Side-chain swaps in an antibody Fv modelled against a bacterial DUF1311 domain-containing protein

The target is a bacterial DUF1311 domain-containing protein: MAIFSCLSLFGQSVSKHPIDVELDRCLQDSSGQSTAGMRECTYAAMDAWDDAMNKTYVELMMALSPASQDSLRQAQRAWLVFRDSQFALNDQVYMNDLNGTMYHVMASYANMDVVKRRAEELRNMMEIVKLK

The starting Fv, numbered sequentially along each chain, is: VH: QVQLVQSGAEVKKPGSSVKVSCKASGGYRYRYRASWVRQAPGQGLEWMGGINTRRGTANYAQKFQGRVTITADESTSTAYMELSSLRSEDTAVYYCARISGEGILLDLHVWGKGTTVTVSS VL: QSVLTQPPSVSAAPGQKVTISCSGSSSILGYKIVSWYQQLPGTAPKLLIYDNIERPSGIPDRFSGSKSGTSATLGITGLQTGDEADYYCGTGDVENPNYYVFGGGTKLTVL

Backbone model:
């Protein structure tokens, strides 16, 4: 019986990632809860997810065969192109096509989420690789 | 495009301090990590320290620990390096450098053109 | 961590190939990712190779990188007089992402 499977069944016991915990604390600590403060909290979280993604990339490169390393490198380069294009789309829609400073906060969150999802994807692969 | 503009050349006396600035402009990509690198005449590149400009967290090469302070002001997109207790051996060109969108890791992709600091009596 | 060691100088004639090595003092270098920088006389360094083998946009394919074990290698083919420069390897520390280290540098002379 996998411990992970039991925890998933109860849902309520799934702990947040430390980066998500810190984001929540930052958003609560932003006095006045200004949109500028929300954007800075979100960008700090994005920086942390970028650090996590890069650390996992190096771990994978150390663990993978040469052929798999080449595939990972190609995938990460393609993802960087996607990331930049998605950032441009998010910024254009949320900061130029829509009116209001709250949409600028939504842009920062959308951009952070692009990086967070990639960090999670690489972490998931690394955890599988560790089991072999 | 990210560009790094550094403050101008400085002439300093031994025992004094120097503070060099590095302003980032252009682009909407990651701009949160900055490094300071120096090069004495005829010598190689020497990493001095770096900073996460969003969090203000700095790390220093052991050689400079206690003499260097690296700070950042996010409102002006500017990083600073201050070197104290200057000696003639600190005469060098001081570069700032940053990660860019093409960098997967901690690559120093974008460089300022350097600030010459001369320490003489 | 490890000091990155490069030969102090190398030379070759125009049109020839040259390699520049970068090695660590420990076997842990086999687990690090290496970048290469070119510094033309009187200019700031420029990123030439990252992720052991990748060229940024605008770097011609006669510059190549490789890594095997505890050694990384920069290769330059079709040497031109304009390639005369100092070359540095470098590596970051993902556990301390604000940390970086350079090799001692290699002066390339094109005879």
């Amino acid at each position: 019986m996998a411990i992970f499977s039991c925890l998933s069944l109860f849902g309520q016991s799934v702990s947040k990632h430390p980066i998500d915990v810190e984001l929540d604390r930052c958003l609560q600590d932003s006095s006045g809860q200004s949109t500028a403060g929300m954007r800075e909290c979100t960008y700090a979280a994005m920086d942390a997810w970028d650090d996590a993604m890069n650390k996992t990339y190096v771990e994978l490169m150390m663990a993978l065969s040469p052929a798999s390393q080449d595939s990972l490198r190609q995938a990460q380069r393609a993802w960087l192109v996607f990331r930049d294009s998605q950032f441009a789309l998010n910024d254009q829609v949320y900061m130029n096509d829509l009116n209001g400073t709250m949409y600028h906060v939504m842009a920062s969150y959308a951009n952070m989420d692009v990086v967070k999802r990639r960090a999670e994807e690489l972490r998931n692969m690394m955890e599988i690789v560790k089991l072999k | 495009q990210v560009q790094l503009v550094q403050s101008g050349a400085e002439v300093k006396k031994p025992g004094s301090s120097v503070k060099v600035s590095c302003k980032a402009s252009g682009g909407y990509r990651y701009r949160y990590r900055a490094s300071w690198v120096r090069q004495a005449p005829g010598q190689g590149l020497e990493w001095m320290g770096g900073i996460n400009t969003r969090r203000g967290t700095a790390n220093y090469a052991q050689k400079f620990q206690g003499r260097v302070t690296i700070t950042a002001d996010e409102s002006t997109s500017t990083a600073y390096m201050e070197l104290s207790s200057l000696r003639s051996e600190d005469t060098a060109v001081y570069y700032c450098a940053r990660i860019s969108g093409e960098g997967i890791l901690l690559d120093l992709h974008v460089w300022g053109k350097g600030t010459t600091v001369t320490v003489s009596s | 961590q490890s000091v990155l060691t490069q030969p102090p100088s190398v030379s070759a004639a125009p049109g020839q190939k040259v390699t520049i090595s970068c090695s660590g003092s420990s076997s842990i270098l086999g687990y690090k990712i290496v970048s290469w920088y070119q510094q033309l006389p009187g200019t700031a360094p420029k990123l030439l190779i990252y992720d052991n083998i990748e060229r940024p946009s605008g770097i011609p394919d006669r510059f190549s990188g490789s890594k095997s074990g505890t050694s990384a290698t920069l290769g330059i083919t079709g040497l031109q007089t304009g390639d005369e420069a100092d070359y540095y390897c470098g590596t970051g520390d993902v556990e301390n992402p604000n940390y970086y280290v350079f090799g001692g540098g290699t002066k390339l002379t094109v005879l």

All structures and binding outcomes described here are computational predictions, and none has been measured.

Candidate 1 carries VH R54->D in CDR-H2, where the arginine forms salt bridges with target E40 and D47 and lies against Y43. It is predicted to bind more weakly than the starting design, which remains the current lead. The aspartate only grazes target Y43, M46 and F87, and the Fv shifts, separating VH R33 from target D51. An acid is probably repelled by this acidic patch.

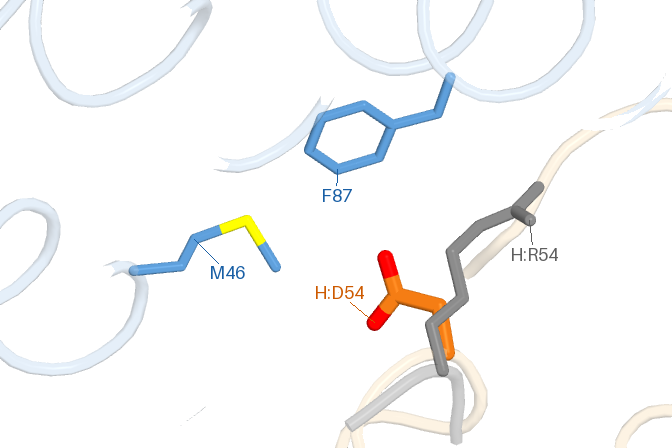
VH R54->D near target M46 and F87, with the old binder laid onto the new pose, the old side chain gray, the new one orange and target residues blue. Each close-up shows one of several predicted models, with close polar atoms joined by dashes; the description keeps to bonds found in a majority of the models.

Candidate 2 combines VH R33->K + VH R54->Y + VH I104->Q. R33 in CDR-H1 pairs with target D51, R54 with E40 and D47, and I104 in CDR-H3 rests against Y57, Q76 and L80. The set is predicted to be neutral and is not kept. In a different pose, the lysine has no lasting partner, the tyrosine meets target Y43, M46 and F87, and the glutamine meets Y57 and V58. Aromatic packing may offset the lost charge pairs.

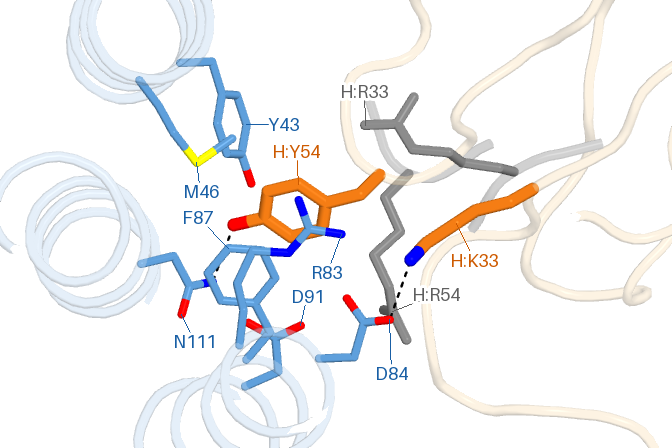
VH R54->Y and VH R33->K with target residues including Y43, M46 and F87.

Candidate 3 alters CDR-L2 with VL D51->L + VL E54->D. D51 hydrogen-bonds to target Y57 and pairs with R73, while E54 bridges to R73 and R77. Binding is predicted to be weaker, and no reliable pose emerges. Removing one acid and shortening the other plausibly leaves the target's arginines poorly matched.

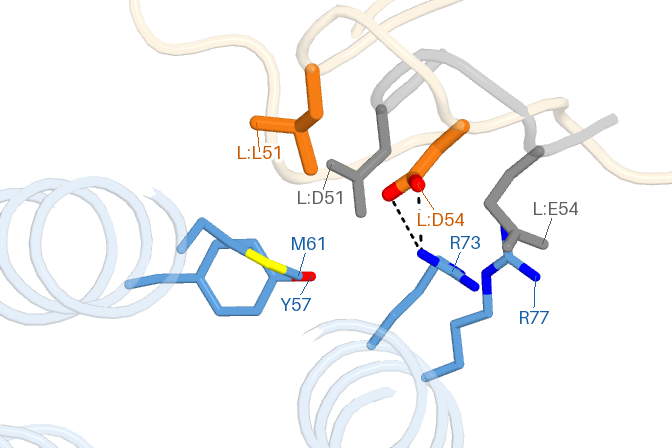
VL D51->L and VL E54->D with target Y57, M61, R73 and R77.

Candidate 4 is VH R29->H + VH I104->S + VL I53->D. R29 has no persistent contact, I104 touches target Y57, Q76 and L80, and I53 leans on R73. The combination is predicted to be strongly deleterious, and the Fv cannot be placed with confidence. Trading isoleucines for small polar residues may cost nonpolar packing, though no single swap can be blamed.

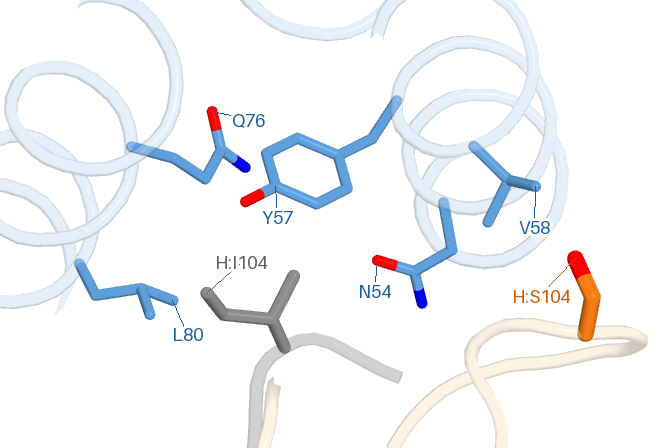
VH I104->S, laid onto the earlier pose, with target Y57, Q76 and L80.

Candidate 5 joins VH R54->F + VH I104->S + VL E95->Q. R54 pairs with target E40 and D47, I104 contacts Y57, Q76 and L80, and E95 in CDR-L3 forms a salt bridge with K55. This Fv is predicted to bind far more weakly, with its position uncertain. It gives up charge pairing and nonpolar bulk together, and either loss could contribute.

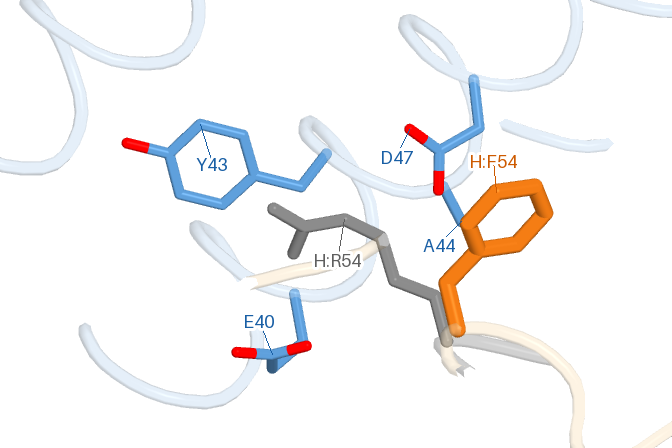
VH R54->F, laid onto the earlier pose, with target E40, Y43, A44 and D47.

Candidate 6 introduces VH Y30->F + VH G103->L + VL I33->L. Y30 in CDR-H1 lies against target M46, D50, R83 and F87, G103 in CDR-H3 has no regular partner, and I33 in CDR-L1 just reaches V58 and M61. It is predicted to bind more tightly and becomes the current lead. VH F30 retains target M46 and D50, VH L103 brushes L80, and VL L33 settles against V58, M61 and M62. Fuller hydrophobic coverage may explain the gain, although the swaps are not tested separately and VH L105 and VL Y31 lose some contact.

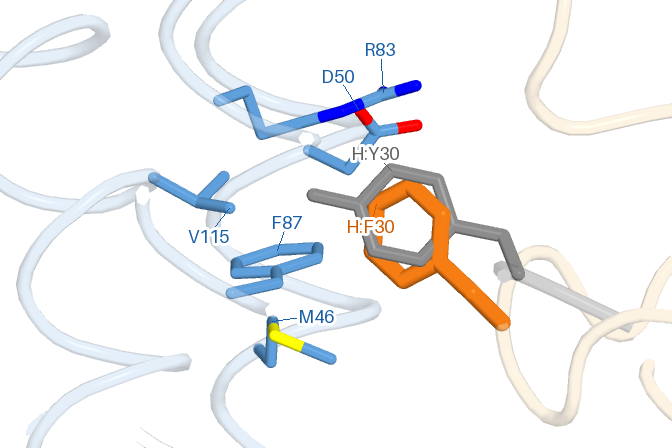
VH Y30->F with target M46, D50, R83, F87 and V115.

Candidate 7 tests VL E95->Q alone, at the glutamate paired with target K55. The swap is predicted to be strongly deleterious and is discarded. The glutamine makes only marginal contact with the lysine. Because the amide is similar in size but neutral, the missing charge is the likely cause.

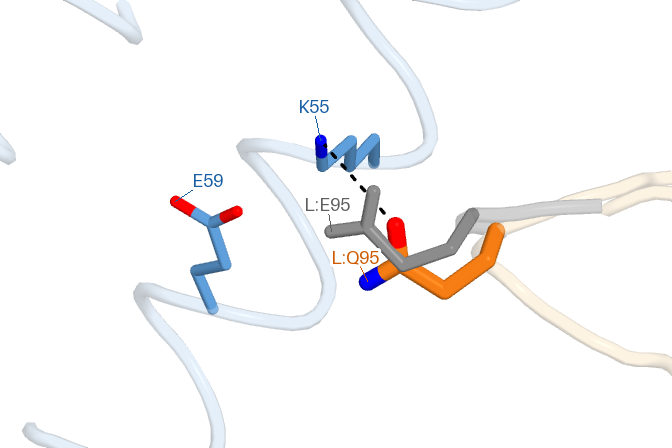
VL E95->Q with target K55 and E59.

Candidate 8 makes the CDR-H3 swap VH L105->I, where the leucine of the current lead touches target Y57. The change is predicted to be beneficial and is carried forward. The isoleucine contacts target N54, Y57 and V58, while VH I104 gains R77, VH R29 gains F87, and VH L106 forms a backbone hydrogen bond with N54. Branching closer to the backbone may seat the loop better against the helix.

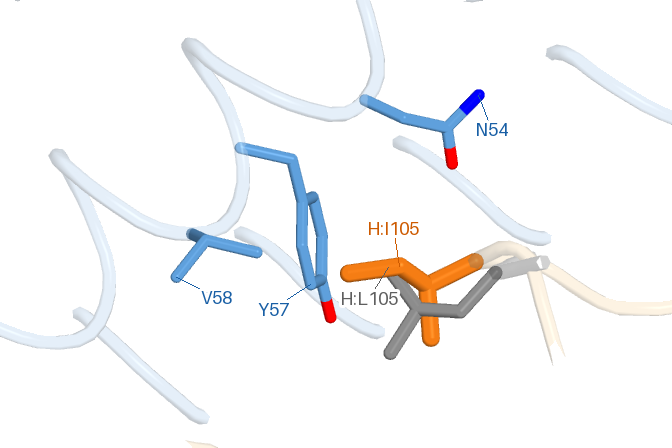
VH L105->I with target N54, Y57 and V58.

Candidate 9 comprises VH F30->L + VL Y31->F + VL V94->I. In the current lead, F30 covers target M46, D50, R83 and F87, Y31 skims V58 and M62, and V94 sits against K55 and V58. Much weaker binding is predicted. VH L30 loses steady contact, VL F31 only skims target M62, and VL I94 keeps just V58. Salt bridges from VH R31 to target D50 and from VH R54 to E40 also disappear. The lost ring at VH 30 is a plausible cause, but it is not isolated.

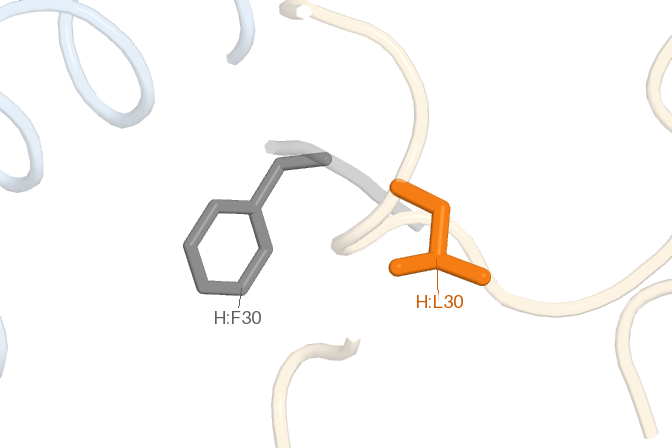
VH F30->L, with no target residue close enough to be drawn.

Candidate 10 pairs VL N52->M + VL E95->D. N52 in CDR-L2 lightly touches target R73, and E95 bridges to K55 while lying near the like-charged E59. The pair is predicted to bind more weakly. The methionine finds no stable partner, but the aspartate keeps the bridge to target K55 and VL E54 regains one to R73. These contacts do not readily explain the decline.

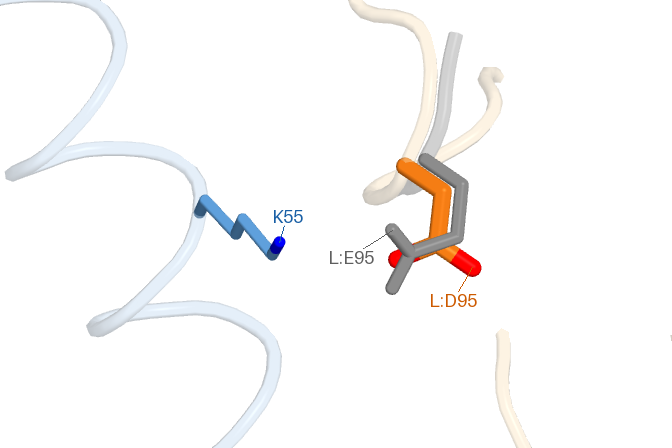
VL E95->D with target K55.

Candidate 11 has the single swap VH N52->L, at a CDR-H2 asparagine that hydrogen-bonds to target D47. It is predicted to bind far more weakly, and the model settles on no dependable arrangement. Leucine cannot donate that bond and would put a nonpolar group beside a carboxylate, which probably accounts for the loss.

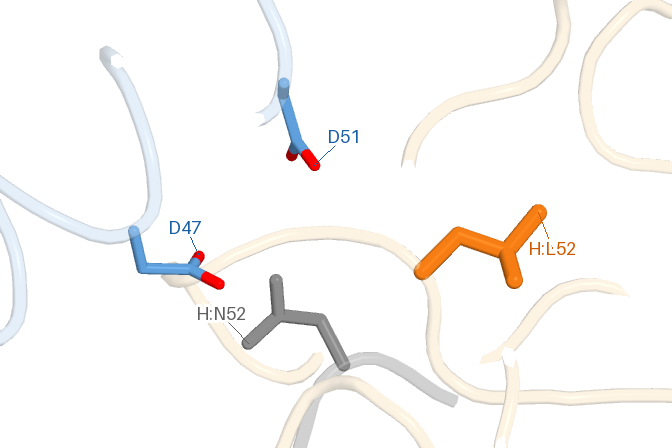
VH N52->L, laid onto the earlier pose, with target D47 and D51.

Candidate 12 carries VH R54->Q + VL D51->Y. R54 now pairs with target E40 and rests on Y43 and A44, while D51 hydrogen-bonds to Y57 and bridges to R73. The predicted effect is strongly deleterious, with no trustworthy pose. Both swaps remove a complementary charge, and the tyrosine may also crowd its site.

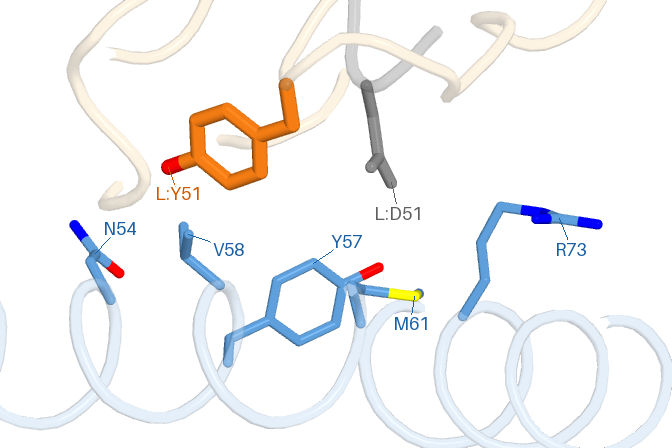
VL D51->Y with target residues including Y57, M61 and R73.

Candidate 13 combines VH R54->E + VL L33->V + VL D51->E. R54 engages target E40, L33 contacts Y57, V58 and M62, and D51 holds Y57 and R73. This set is predicted to bind much more weakly, and its placement is unresolved. An acid facing target E40, a shorter hydrophobe and an overlong carboxylate could each be responsible.

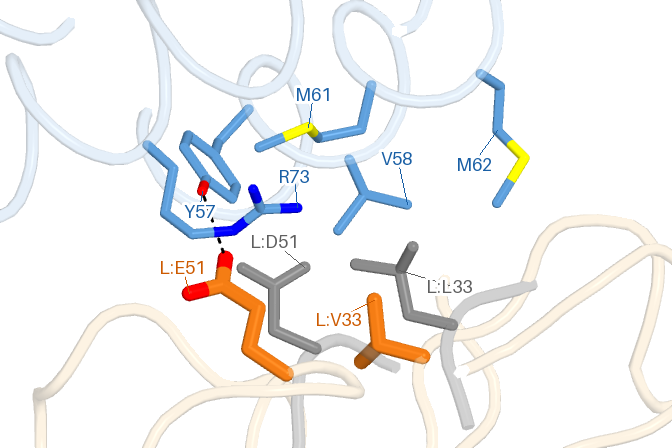
VL D51->E and VL L33->V with target Y57, V58, M61, M62 and R73.

Candidate 14 is VH R55->Q + VH L106->F. R55 in CDR-H2 forms salt bridges with target D47 and D51, and L106 in CDR-H3 meets N54 through packing and a backbone hydrogen bond. The pair is predicted to be strongly deleterious. The glutamine only brushes target A44 and D47, the phenylalanine has no consistent contact, and VH R54 switches from target E40 to D47. Neither replacement appears to recover the polar interactions it removes.

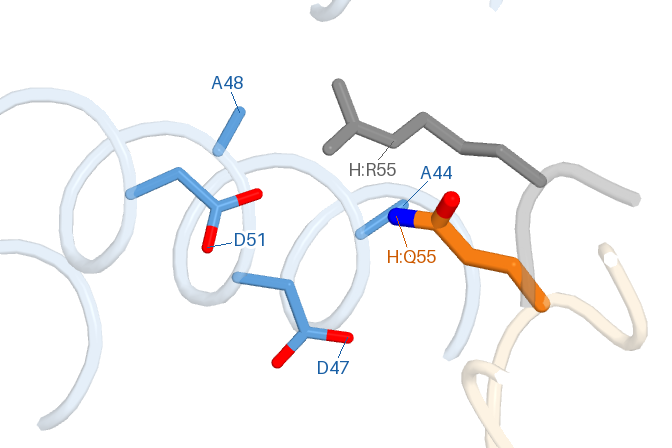
VH R55->Q with target A44, D47, A48 and D51.

Candidate 15 applies VH R55->I + VH I104->Q. R55 pairs with target D47 and D51, and I104 now lies along R73, Q76, R77 and L80. It is predicted to bind more weakly than the current lead. The isoleucine scarcely reaches target A44, while the glutamine hydrogen-bonds to N54 and Q76 and touches Y57. Those bonds seem not to repay the wider losses, which include the links from VH N52 to target D47 and from VH R31 to D50.

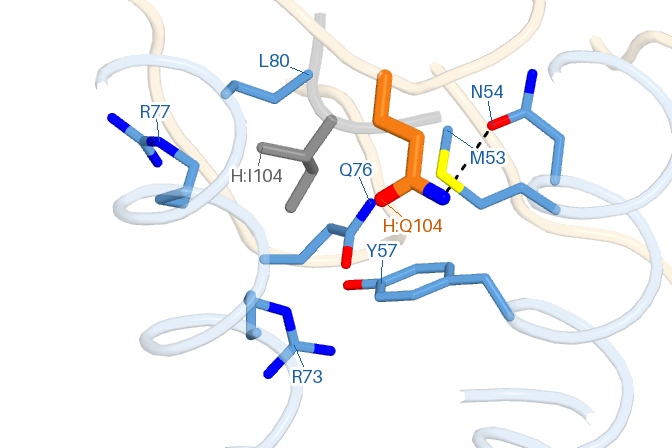
VH I104->Q with target residues including N54, Y57, Q76 and L80.

Candidate 16 carries VH L106->Y + VL K32->R. L106 contacts target N54, and K32 in CDR-L1 is at the fringe of M62. The design is predicted to bind more tightly and becomes the current lead. The tyrosine keeps the backbone bond to target N54 and adds packing and hydrogen bonds with D50 and D51, while the arginine stays peripheral. The hydroxyl, absent from the phenylalanine tried earlier, probably suits these acids, although neither ring is tested alone.

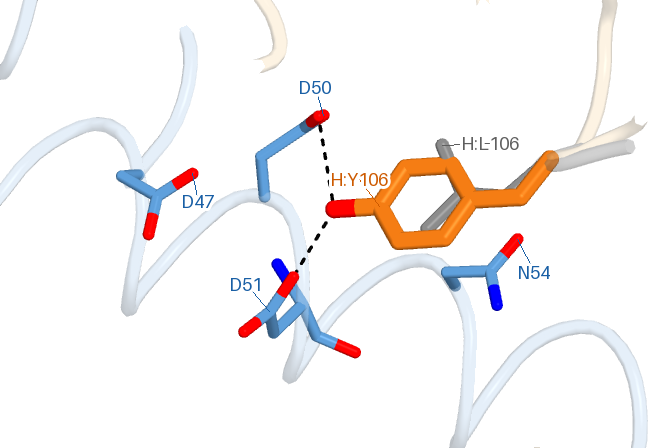
VH L106->Y with target D47, D50, D51 and N54.

Candidate 16 is the best design overall and is predicted to bind far more tightly than the start, with a confidently modelled interface. It accumulates VH Y30->F + VH G103->L + VH L105->I + VH L106->Y + VL K32->R + VL I33->L.

Its sequence is: VH: QVQLVQSGAEVKKPGSSVKVSCKASGGYRFRYRASWVRQAPGQGLEWMGGINTRRGTANYAQKFQGRVTITADESTSTAYMELSSLRSEDTAVYYCARISGELIIYDLHVWGKGTTVTVSS VL: QSVLTQPPSVSAAPGQKVTISCSGSSSILGYRLVSWYQQLPGTAPKLLIYDNIERPSGIPDRFSGSKSGTSATLGITGLQTGDEADYYCGTGDVENPNYYVFGGGTKLTVL

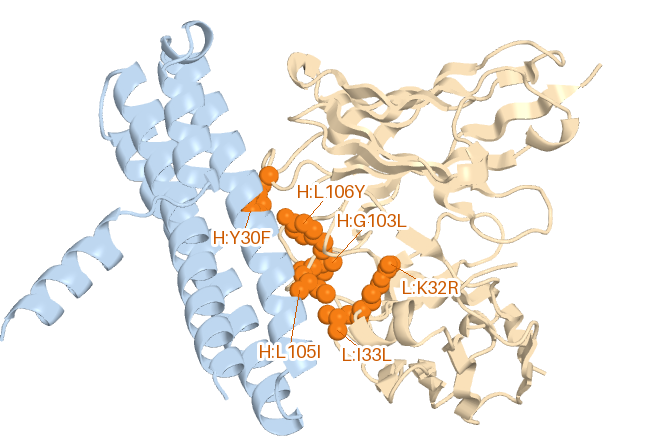
The final complex, with the target pale blue, the binder pale orange and side chains that differ from the start shown as orange spheres.

On this helical site, the predictions favor cations and hydrogen-bond donors facing target E40, D47, D50 and D51. The final model supplies these through VH R31, R33, N52, R54 and Y106, with the ring of VH F30 against target M46. Acids are favored opposite the target's basic residues, with VL E95 at K55, VL D51 at R73 and Y57, and VL E54 at R77. Nonpolar side chains suit the surface around target Y57, V58 and M62, where VH I104, VH I105, VL L33 and VL V94 sit, and isoleucine is preferred to leucine at VH 105.

The clearest changes to avoid, each predicted to weaken binding on its own, are an acid at VH 54, leucine in place of VH N52 and glutamine in place of VL E95. Evidence from combined swaps also argues, less firmly, against replacing VL D51 or VH R55, shrinking VH I104 to serine, or removing the ring at VH 30.